# Designing a nanobody against a DUF2158 domain-containing protein

The target is a DUF2158 domain-containing protein from Bacteroidota.

Target sequence: MQYKAGDKVQLISGGPEMTVKGVLGTDELTKMENFALRNSGGSDGDVYCQWFNGTKLEGGVFKPKMLKKLE

Starting nanobody, numbered sequentially: QVQLQESGGGLVQPGGSLRLSCAASGSWSESNNHGWYRQAPGKQRELVAAIDSEGSHFYADSVKGRFTISRDNAKNTVYLQMNSLKPEDTAVYYCTAFFIRGALFYWGQGTQVTVSS

The two are predicted to dock like this:
């Protein structure tokens, strides 16, 4: 499993540091989150991430190959 | 922000029907996802039904064929039609909303459903 909840990641192209909330299709996400993400075009194995834009918490789902781990 | 208000709970005999309503107020979005969870005494909260912005739905196996989730975007309201109710359906039912891009999960206060003779 390449990513797990709590990992720090960033898009390969740049942008803000993001935190992995969970991997689609795992128990790291609730059943409703899995349902919603699958129906919005997500595939199992995709990574649901959160980040701050100023004080605003934002979220999105990304293909694993678009991300890199930060250490 | 979004506020969720459930209604329609109550006491019903086995085999009966109830319709739960969940009115959303505040910054409602037709692109949000909605669901109904329930929690019986001493048990963990479980997802019963969900509906996405396109009308696609999910049902737990325990309610499939008996419960129907629907939404009326003009009224900012989500419904759970519960038919053929069983004592096992007794629980507090919570309406939820999930905004993928806002990473936000909202919960209502819950409405009690009791199925008893």
């Amino acid at each position: 499993m390449q990513y797990k909840a709590g990992d720090k990641v960033q898009l390969i192209s740049g942008g803000p540091e993001m935190t992995v909330k969970g991997v689609l299709g795992t128990d790291e996400l609730t059943k409703m989150e899995n349902f919603a993400l699958r129906n919005s075009g997500g595939s199992d194995g995709d990574v649901y991430c959160q980040w701050f834009n100023g004080t605003k918490l934002e979220g999105g789902v990304f293909k694993p190959k678009m991300l890199k781990k930060l250490e | 922000q979004v506020q969720l208000q459930e209604s329609g709970g109550g006491l019903v005999q086995p085999g009966g029907s109830l319709r739960l309503s969940c009115a959303a107020s505040g910054s409602w979005s037709e692109s949000n996802n909605h669901g109904w969870y329930r929690q019986a005494p001493g048990k963990q909260r479980e997802l019963v039904a969900a509906i996405d912005s396109e009308g696609s739905h999910f049902y737990a196996d325990s309610v499939k064929g008996r419960f129907t989730i629907s939404r009326d975007n003009a009224k900012n309201t989500v419904y759970l039609q519960m038919n053929s109710l069983k004592p096992e359906d007794t629980a507090v039912y919570y309406c939820t909303a999930f905004f993928i891009r806002g990473a936000l999960f909202y919960w209502g206060q819950g409405t009690q459903v009791t199925v008893s003779s």

All structures and outcomes here come from computed predictions, not measurements.

## Asn33 to Thr

The starting nanobody, our first template, cannot be placed reliably on the target, so its CDR1 residue Asn33 has no known partners. How does threonine here affect binding?

Result: Predicted binding improves, and this candidate becomes the template. Thr33 rests against target Met32, Phe35 and Ala36, a nonpolar helical patch that probably suits its methyl group better than asparagine's amide.

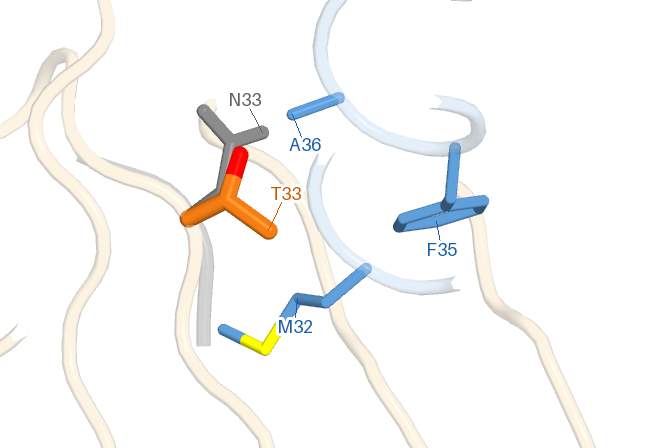
Asn33 to Thr beside target Met32, Phe35 and Ala36, with the old side chain gray, the new one orange and target residues blue. In every panel, a dashed line is a polar contact in that particular model; a bond that most other predictions lack is treated as absent in the text.

## Ile51 to Leu, Phe98 to Thr, Phe99 to Leu

Ile51 in CDR2 grazes target Phe35. In CDR3, Phe98 lies against target Glu33, Ala36 and Tyr48, while Phe99 only brushes Tyr48. What do these mutations mean for complex formation?

Result: Complex formation is predicted to be disfavoured, and the template stays. No reliable pose emerges. Losing Phe98's broad ring is a plausible cause, though not isolated here.

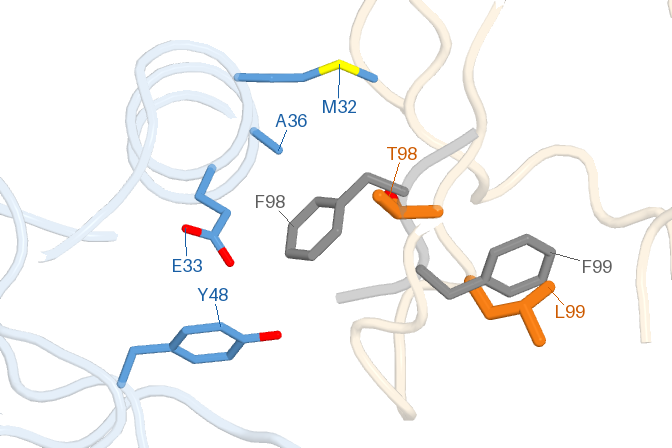
Phe98 to Thr and Phe99 to Leu, overlaid on the template's pose near target Met32, Glu33, Ala36 and Tyr48.

## Gly102 to Thr

Gly102 in CDR3 skims target strand residues Leu57, Glu58 and Gly59. Which way does threonine shift affinity?

Result: Sharply upward in the prediction, giving a new template. Thr102's backbone hydrogen-bonds to target Gln50, while the nanobody's Ala103 and Leu104 gain contact with target Gln50 and Leu57, respectively. Threonine may steady the loop in an extended shape.

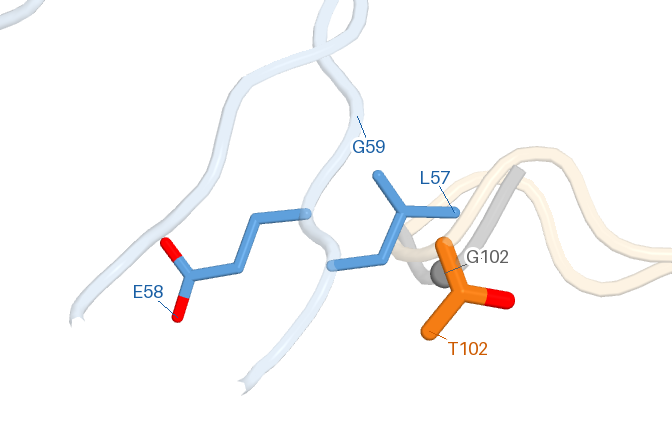
Gly102 to Thr beside target Leu57, Glu58 and Gly59.

## Thr33 to Phe, Asp52 to Ile, Ser56 to Tyr

Thr33 meets target Met32, Phe35 and Ala36. In CDR2, Asp52 contacts target Phe35 and hydrogen-bonds to Asn39, while Ser56 grazes both. How does binding fare?

Result: Predicted binding is severely impaired, so the template stays. The new Phe33 keeps the same partners, but Ile52 loses the hydrogen bond and Tyr56 meets only target Phe35. The pose shifts, moving the nanobody's Phe98 from target Glu33 and Tyr48 toward Leu37 and Ser40. Added bulk may be responsible.

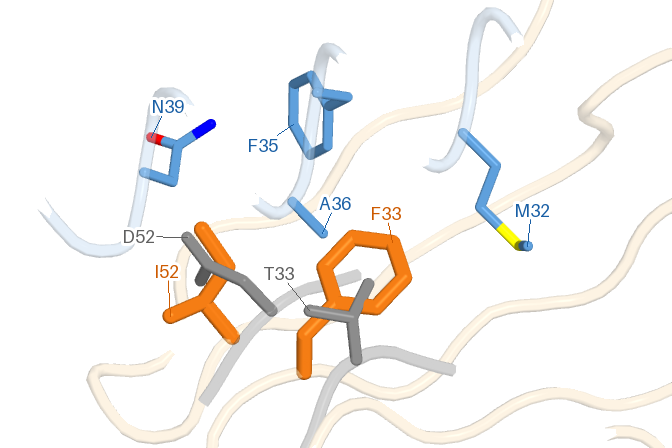
Thr33 to Phe and Asp52 to Ile beside target Met32, Phe35, Ala36 and Asn39.

## Gly35 to Asp

The nanobody's Gly35, in CDR1, lightly touches target Met32. What does aspartate do to complex formation?

Result: Complex formation is predicted to be strongly disfavoured, and the template stands. The candidate lacks a dependable pose, perhaps because a charged group crowds the nonpolar methionine.

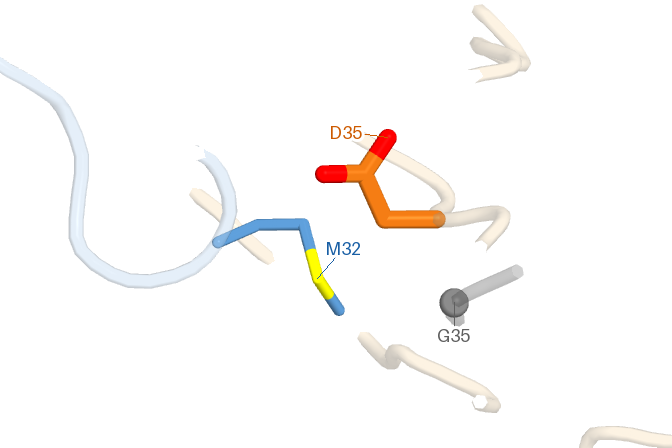
Gly35 to Asp beside target Met32.

## Arg101 to Ser

Arg101 in CDR3 shares a backbone-to-backbone hydrogen bond with target Gly59. Where does serine take affinity?

Result: In neither direction; predicted affinity is about unchanged, and arginine stays. Ser101 keeps the bond, which needs no particular side chain.

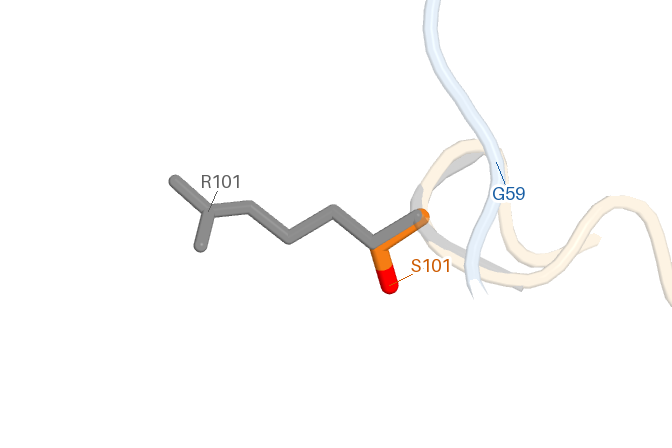
Arg101 to Ser beside target Gly59.

## Ala50 to Val, Ile100 to Asp, Arg101 to Val

Ala50 in CDR2 touches target Phe35. Ile100 in CDR3 nestles against target Ala36, Leu37 and Tyr48, hydrogen-bonding to Tyr48 through its backbone, and Arg101 bonds to target Gly59. What happens to binding?

Result: Predicted binding is greatly impaired, and the template is kept. No trustworthy pose remains. Aspartate among nonpolar neighbours is a likely culprit, but either valine could contribute.

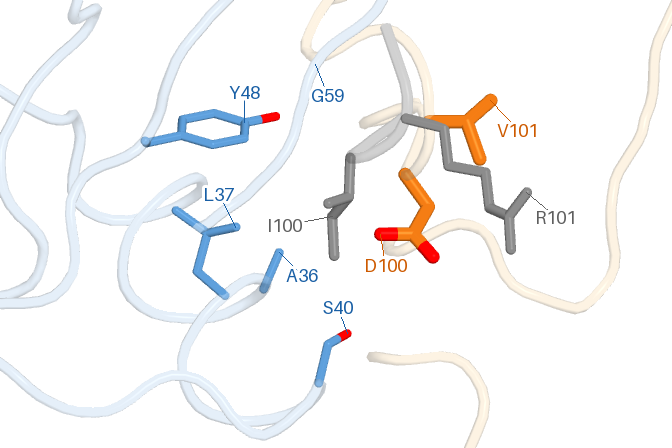
Ile100 to Asp and Arg101 to Val, overlaid on the template's pose near target Ala36, Leu37, Tyr48 and Gly59.

## His34 to Asp, Asp52 to Thr, His57 to Arg

His34 in CDR1 brushes target Met32, and His57 in CDR2 brushes target Phe35. Asp52 contacts target Phe35 and hydrogen-bonds to Asn39. How does complex formation respond?

Result: Complex formation is predicted to be favoured, and all three mutations enter the template. Asp34 and Arg57 remain peripheral. Thr52 still contacts both target residues, but the nanobody's Ser56 now supplies the bond to Asn39. Removing a charge beside target Phe35 may help, though no mutation earns individual credit.

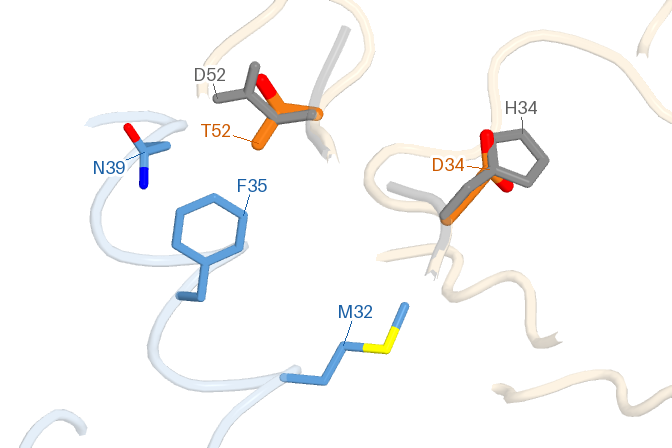
Asp52 to Thr and His34 to Asp beside target Met32, Phe35 and Asn39.

## Ser56 to Asn

Ser56 now leans on target Phe35 and hydrogen-bonds to Asn39. Which way does asparagine move affinity?

Result: Neither way; predicted affinity holds about level, and serine stays. Asn56 leaves target Phe35 but touches and bonds to Asn39, suggesting that either small polar residue serves.

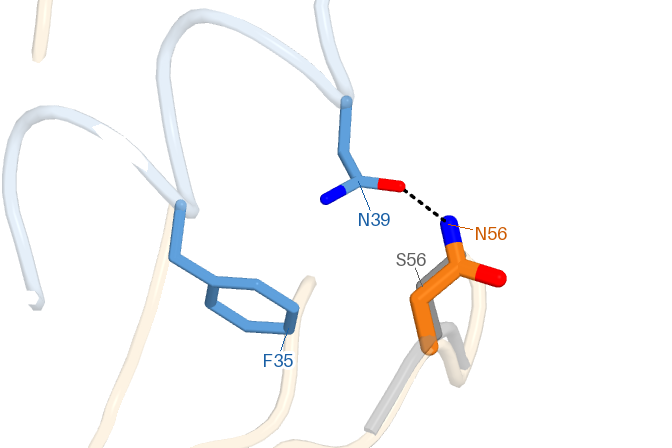
Ser56 to Asn beside target Phe35 and Asn39.

## Arg101 to Ser in the updated template

Arg101 still pairs with the backbone of target Gly59. How does serine affect binding in this setting?

Result: Predicted binding is essentially unchanged, as is the template. The backbone bond again survives, so arginine's charge seems dispensable.

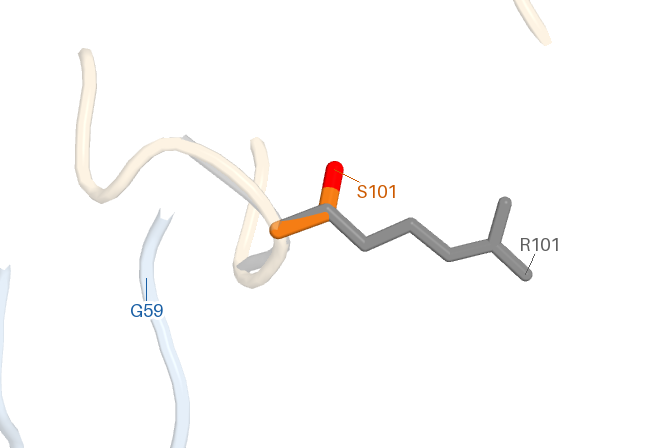
Arg101 to Ser next to target Gly59.

## Thr33 to Phe, Ser56 to Val, Phe98 to Val

Thr33 sits against target Met32, Phe35 and Ala36, Ser56 bonds to target Asn39, and Phe98 meets target Glu33, Ala36 and Tyr48. What follows for complex formation?

Result: Complex formation is predicted to be heavily disfavoured, and the template remains. The candidate cannot be placed reliably. Crowding at 33, a lost hydroxyl at 56 and a smaller side chain at 98 could each contribute.

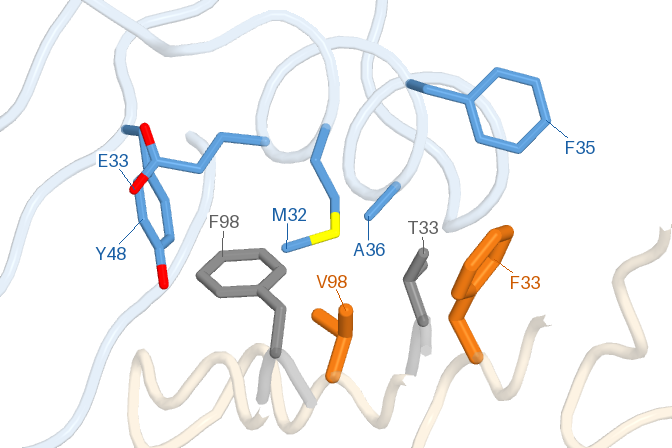
Thr33 to Phe and Phe98 to Val beside target Met32, Glu33, Phe35, Ala36 and Tyr48.

## Arg101 to Ser, Ala103 to Gly, Leu104 to Arg, Phe105 to Asn

Along CDR3, Arg101 bonds to target Gly59. Ala103 touches target Lys21, Tyr48 and Gln50, with a backbone bond to Lys21. Leu104 contacts target Leu57, and Phe105 contacts target Met32 and Glu33. Where does affinity go?

Result: Upward; affinity is predicted to rise, and all four mutations are carried forward. Ser101 and Arg104 keep their partners, Gly103's backbone bonds to target Lys21 and Tyr48, and Asn105 hydrogen-bonds to target Glu33. The nanobody's Phe98 trades target Tyr48 for Leu37. The added polar contacts may explain the gain, since Ser101 alone was neutral.

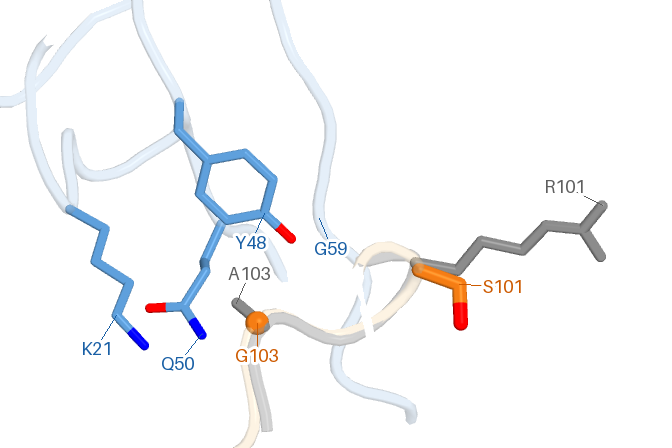
Ala103 to Gly and Arg101 to Ser beside target Lys21, Tyr48, Gln50 and Gly59.

## Ala97 to Phe, Ile100 to Leu, Arg104 to Lys

In CDR3, Ala97 grazes target Met32, Ile100 contacts target Ala36 and Leu37 while bonding to Tyr48, and Arg104 lies against target Leu57. How is binding affected?

Result: Predicted binding is impaired, so the template holds. Leu100 loses target Ala36, but the contacts otherwise persist and offer no clear explanation.

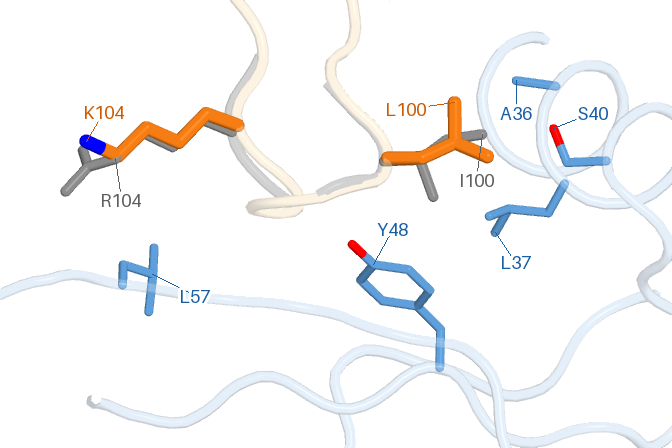
Ile100 to Leu and Arg104 to Lys beside target Ala36, Leu37, Tyr48 and Leu57.

## Thr96 to Asn, Phe98 to Lys, Phe99 to Tyr, Gly103 to Met

In CDR3, Thr96 contacts target Met32, and Phe98 covers target Glu33, Ala36 and Leu37. Phe99 skims target Tyr48, while Gly103 bonds to target Lys21 and Tyr48. What becomes of complex formation?

Result: Complex formation is predicted to be strongly disfavoured, and nothing is kept. No credible pose is found. Charge replacing the ring at 98 and bulk at 103 are both suspects.

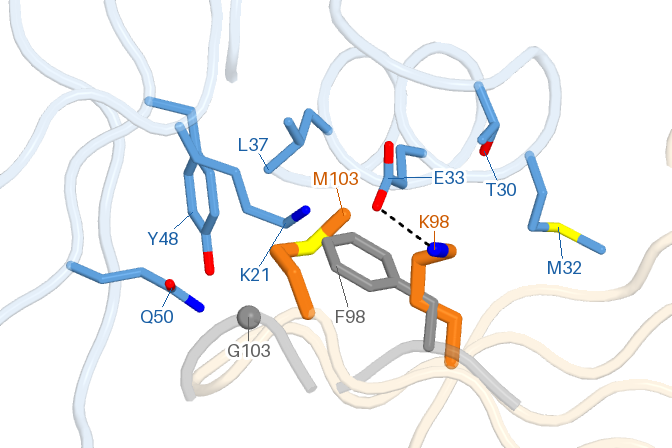
Phe98 to Lys and Gly103 to Met near target Lys21, Glu33, Leu37, Tyr48 and Gln50.

## Ile100 to Val

Ile100 touches target Ala36 and Leu37, and its backbone bonds to Tyr48. In which direction does valine push affinity?

Result: Neither; affinity is expected to stay about the same, and isoleucine remains. Val100 keeps target Leu37 and the bond but loses Ala36. That loss alone therefore probably does not explain the Leu100 candidate's decline.

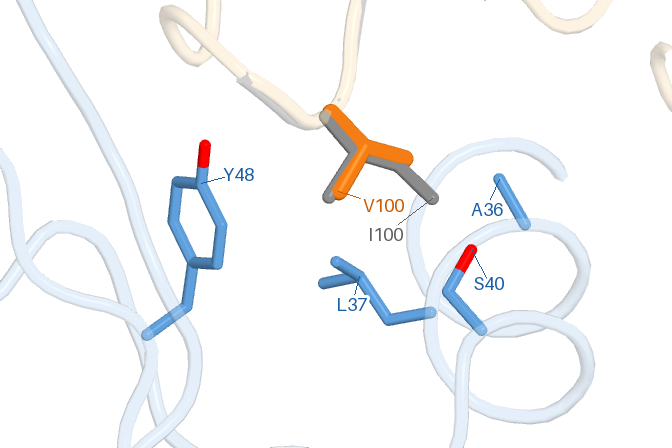
Ile100 to Val beside target Ala36, Leu37, Ser40 and Tyr48.

## Thr33 to Gln, Arg57 to Met, Gly103 to Val

Thr33 now contacts target Met32 and Ala36, Arg57 grazes target Phe35, and Gly103 bonds to target Lys21 and Tyr48. How does binding change?

Result: Predicted binding is severely impaired, leaving the template in place. The pose becomes uncertain. Glutamine may be too long and polar for the helical patch, or valine too bulky at 103.

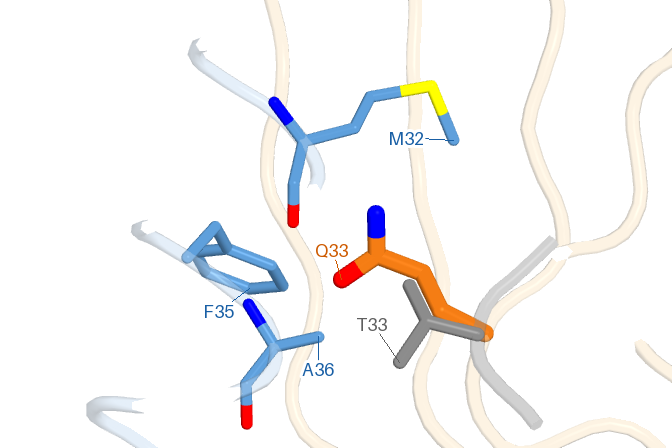
Thr33 to Gln beside target Met32, Phe35 and Ala36.

## Phe99 to Thr

Phe99 makes only glancing contact with target Tyr48. What does threonine mean for complex formation?

Result: Complex formation is predicted to be largely unaffected, and phenylalanine stays. Thr99 is equally marginal, suggesting that this ring contributes little.

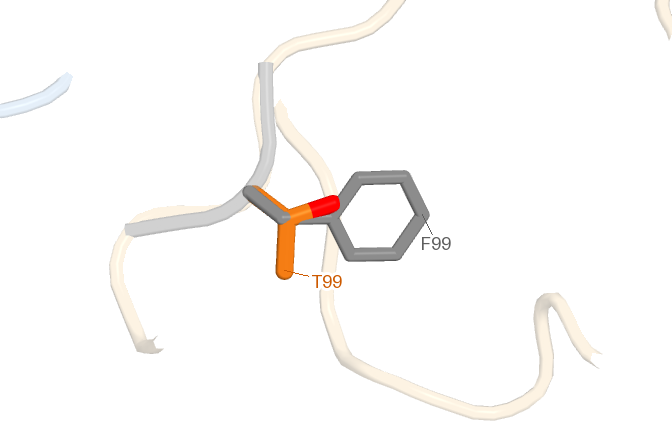
Phe99 to Thr, with no target residue close enough to be drawn.

## Phe98 to Met

Phe98 spans target Glu33, Ala36 and Leu37. Which way does methionine shift affinity?

Result: Steeply downward in the prediction, so the template is retained. Met98 keeps target Glu33 and reaches Tyr48 but loses Ala36 and Leu37. A flexible nonpolar chain apparently cannot replace the flat ring.

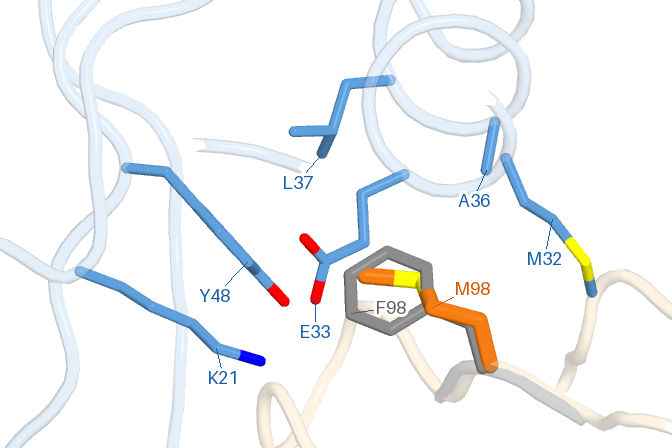
Phe98 to Met near target Glu33, Ala36, Leu37 and Tyr48.

## What this target wants

The best design is the candidate that introduced Ser101, Gly103, Arg104 and Asn105 while inheriting Thr33, Asp34, Thr52, Arg57 and Thr102. It has a confidently modelled interface and is predicted to bind far better than the start.

Final sequence: QVQLQESGGGLVQPGGSLRLSCAASGSWSESNTDGWYRQAPGKQRELVAAITSEGSRFYADSVKGRFTISRDNAKNTVYLQMNSLKPEDTAVYYCTAFFISTGRNYWGQGTQVTVSS

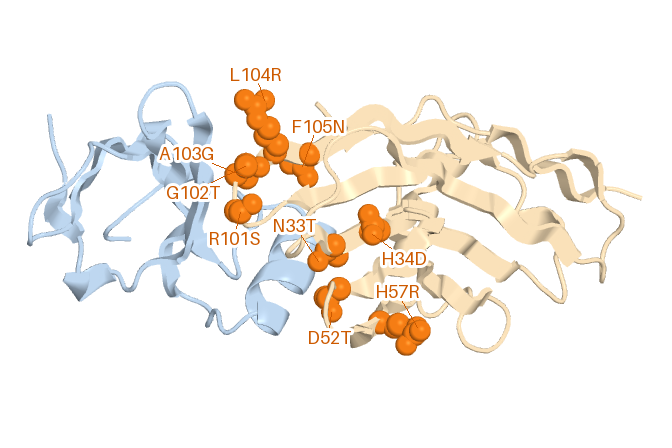
The final complex, with the target pale blue, the nanobody pale orange and side chains that differ from the start as orange spheres.

Against the target's helix, from Met32 to Leu37, the predictions favour compact Thr33, aromatic Phe98 and isoleucine or valine at 100. The nanobody's Tyr37, Leu47 and Thr96 also contact target Met32, while its Ala50, Thr52 and Phe58 meet target Phe35. Serine or asparagine at 56 supplies a hydrogen bond to target Asn39.

Along the target's strands, they favour a CDR3 whose backbone, from 100 to 103, bonds to target Tyr48, Gly59, Gln50 and Lys21, with threonine at 102 and a small residue at 103. Arg104 adds contact with target Leu57, and Asn105 bonds to target Glu33 back on the helix. Nanobody positions 99 and 101 tolerate small polar replacements.

The clearest things to avoid are aspartate at nanobody position 35 and loss of the Phe98 ring. Larger residues at 33 or 103 and a charge at 100 also look unfavourable, though they were tested only alongside other mutations.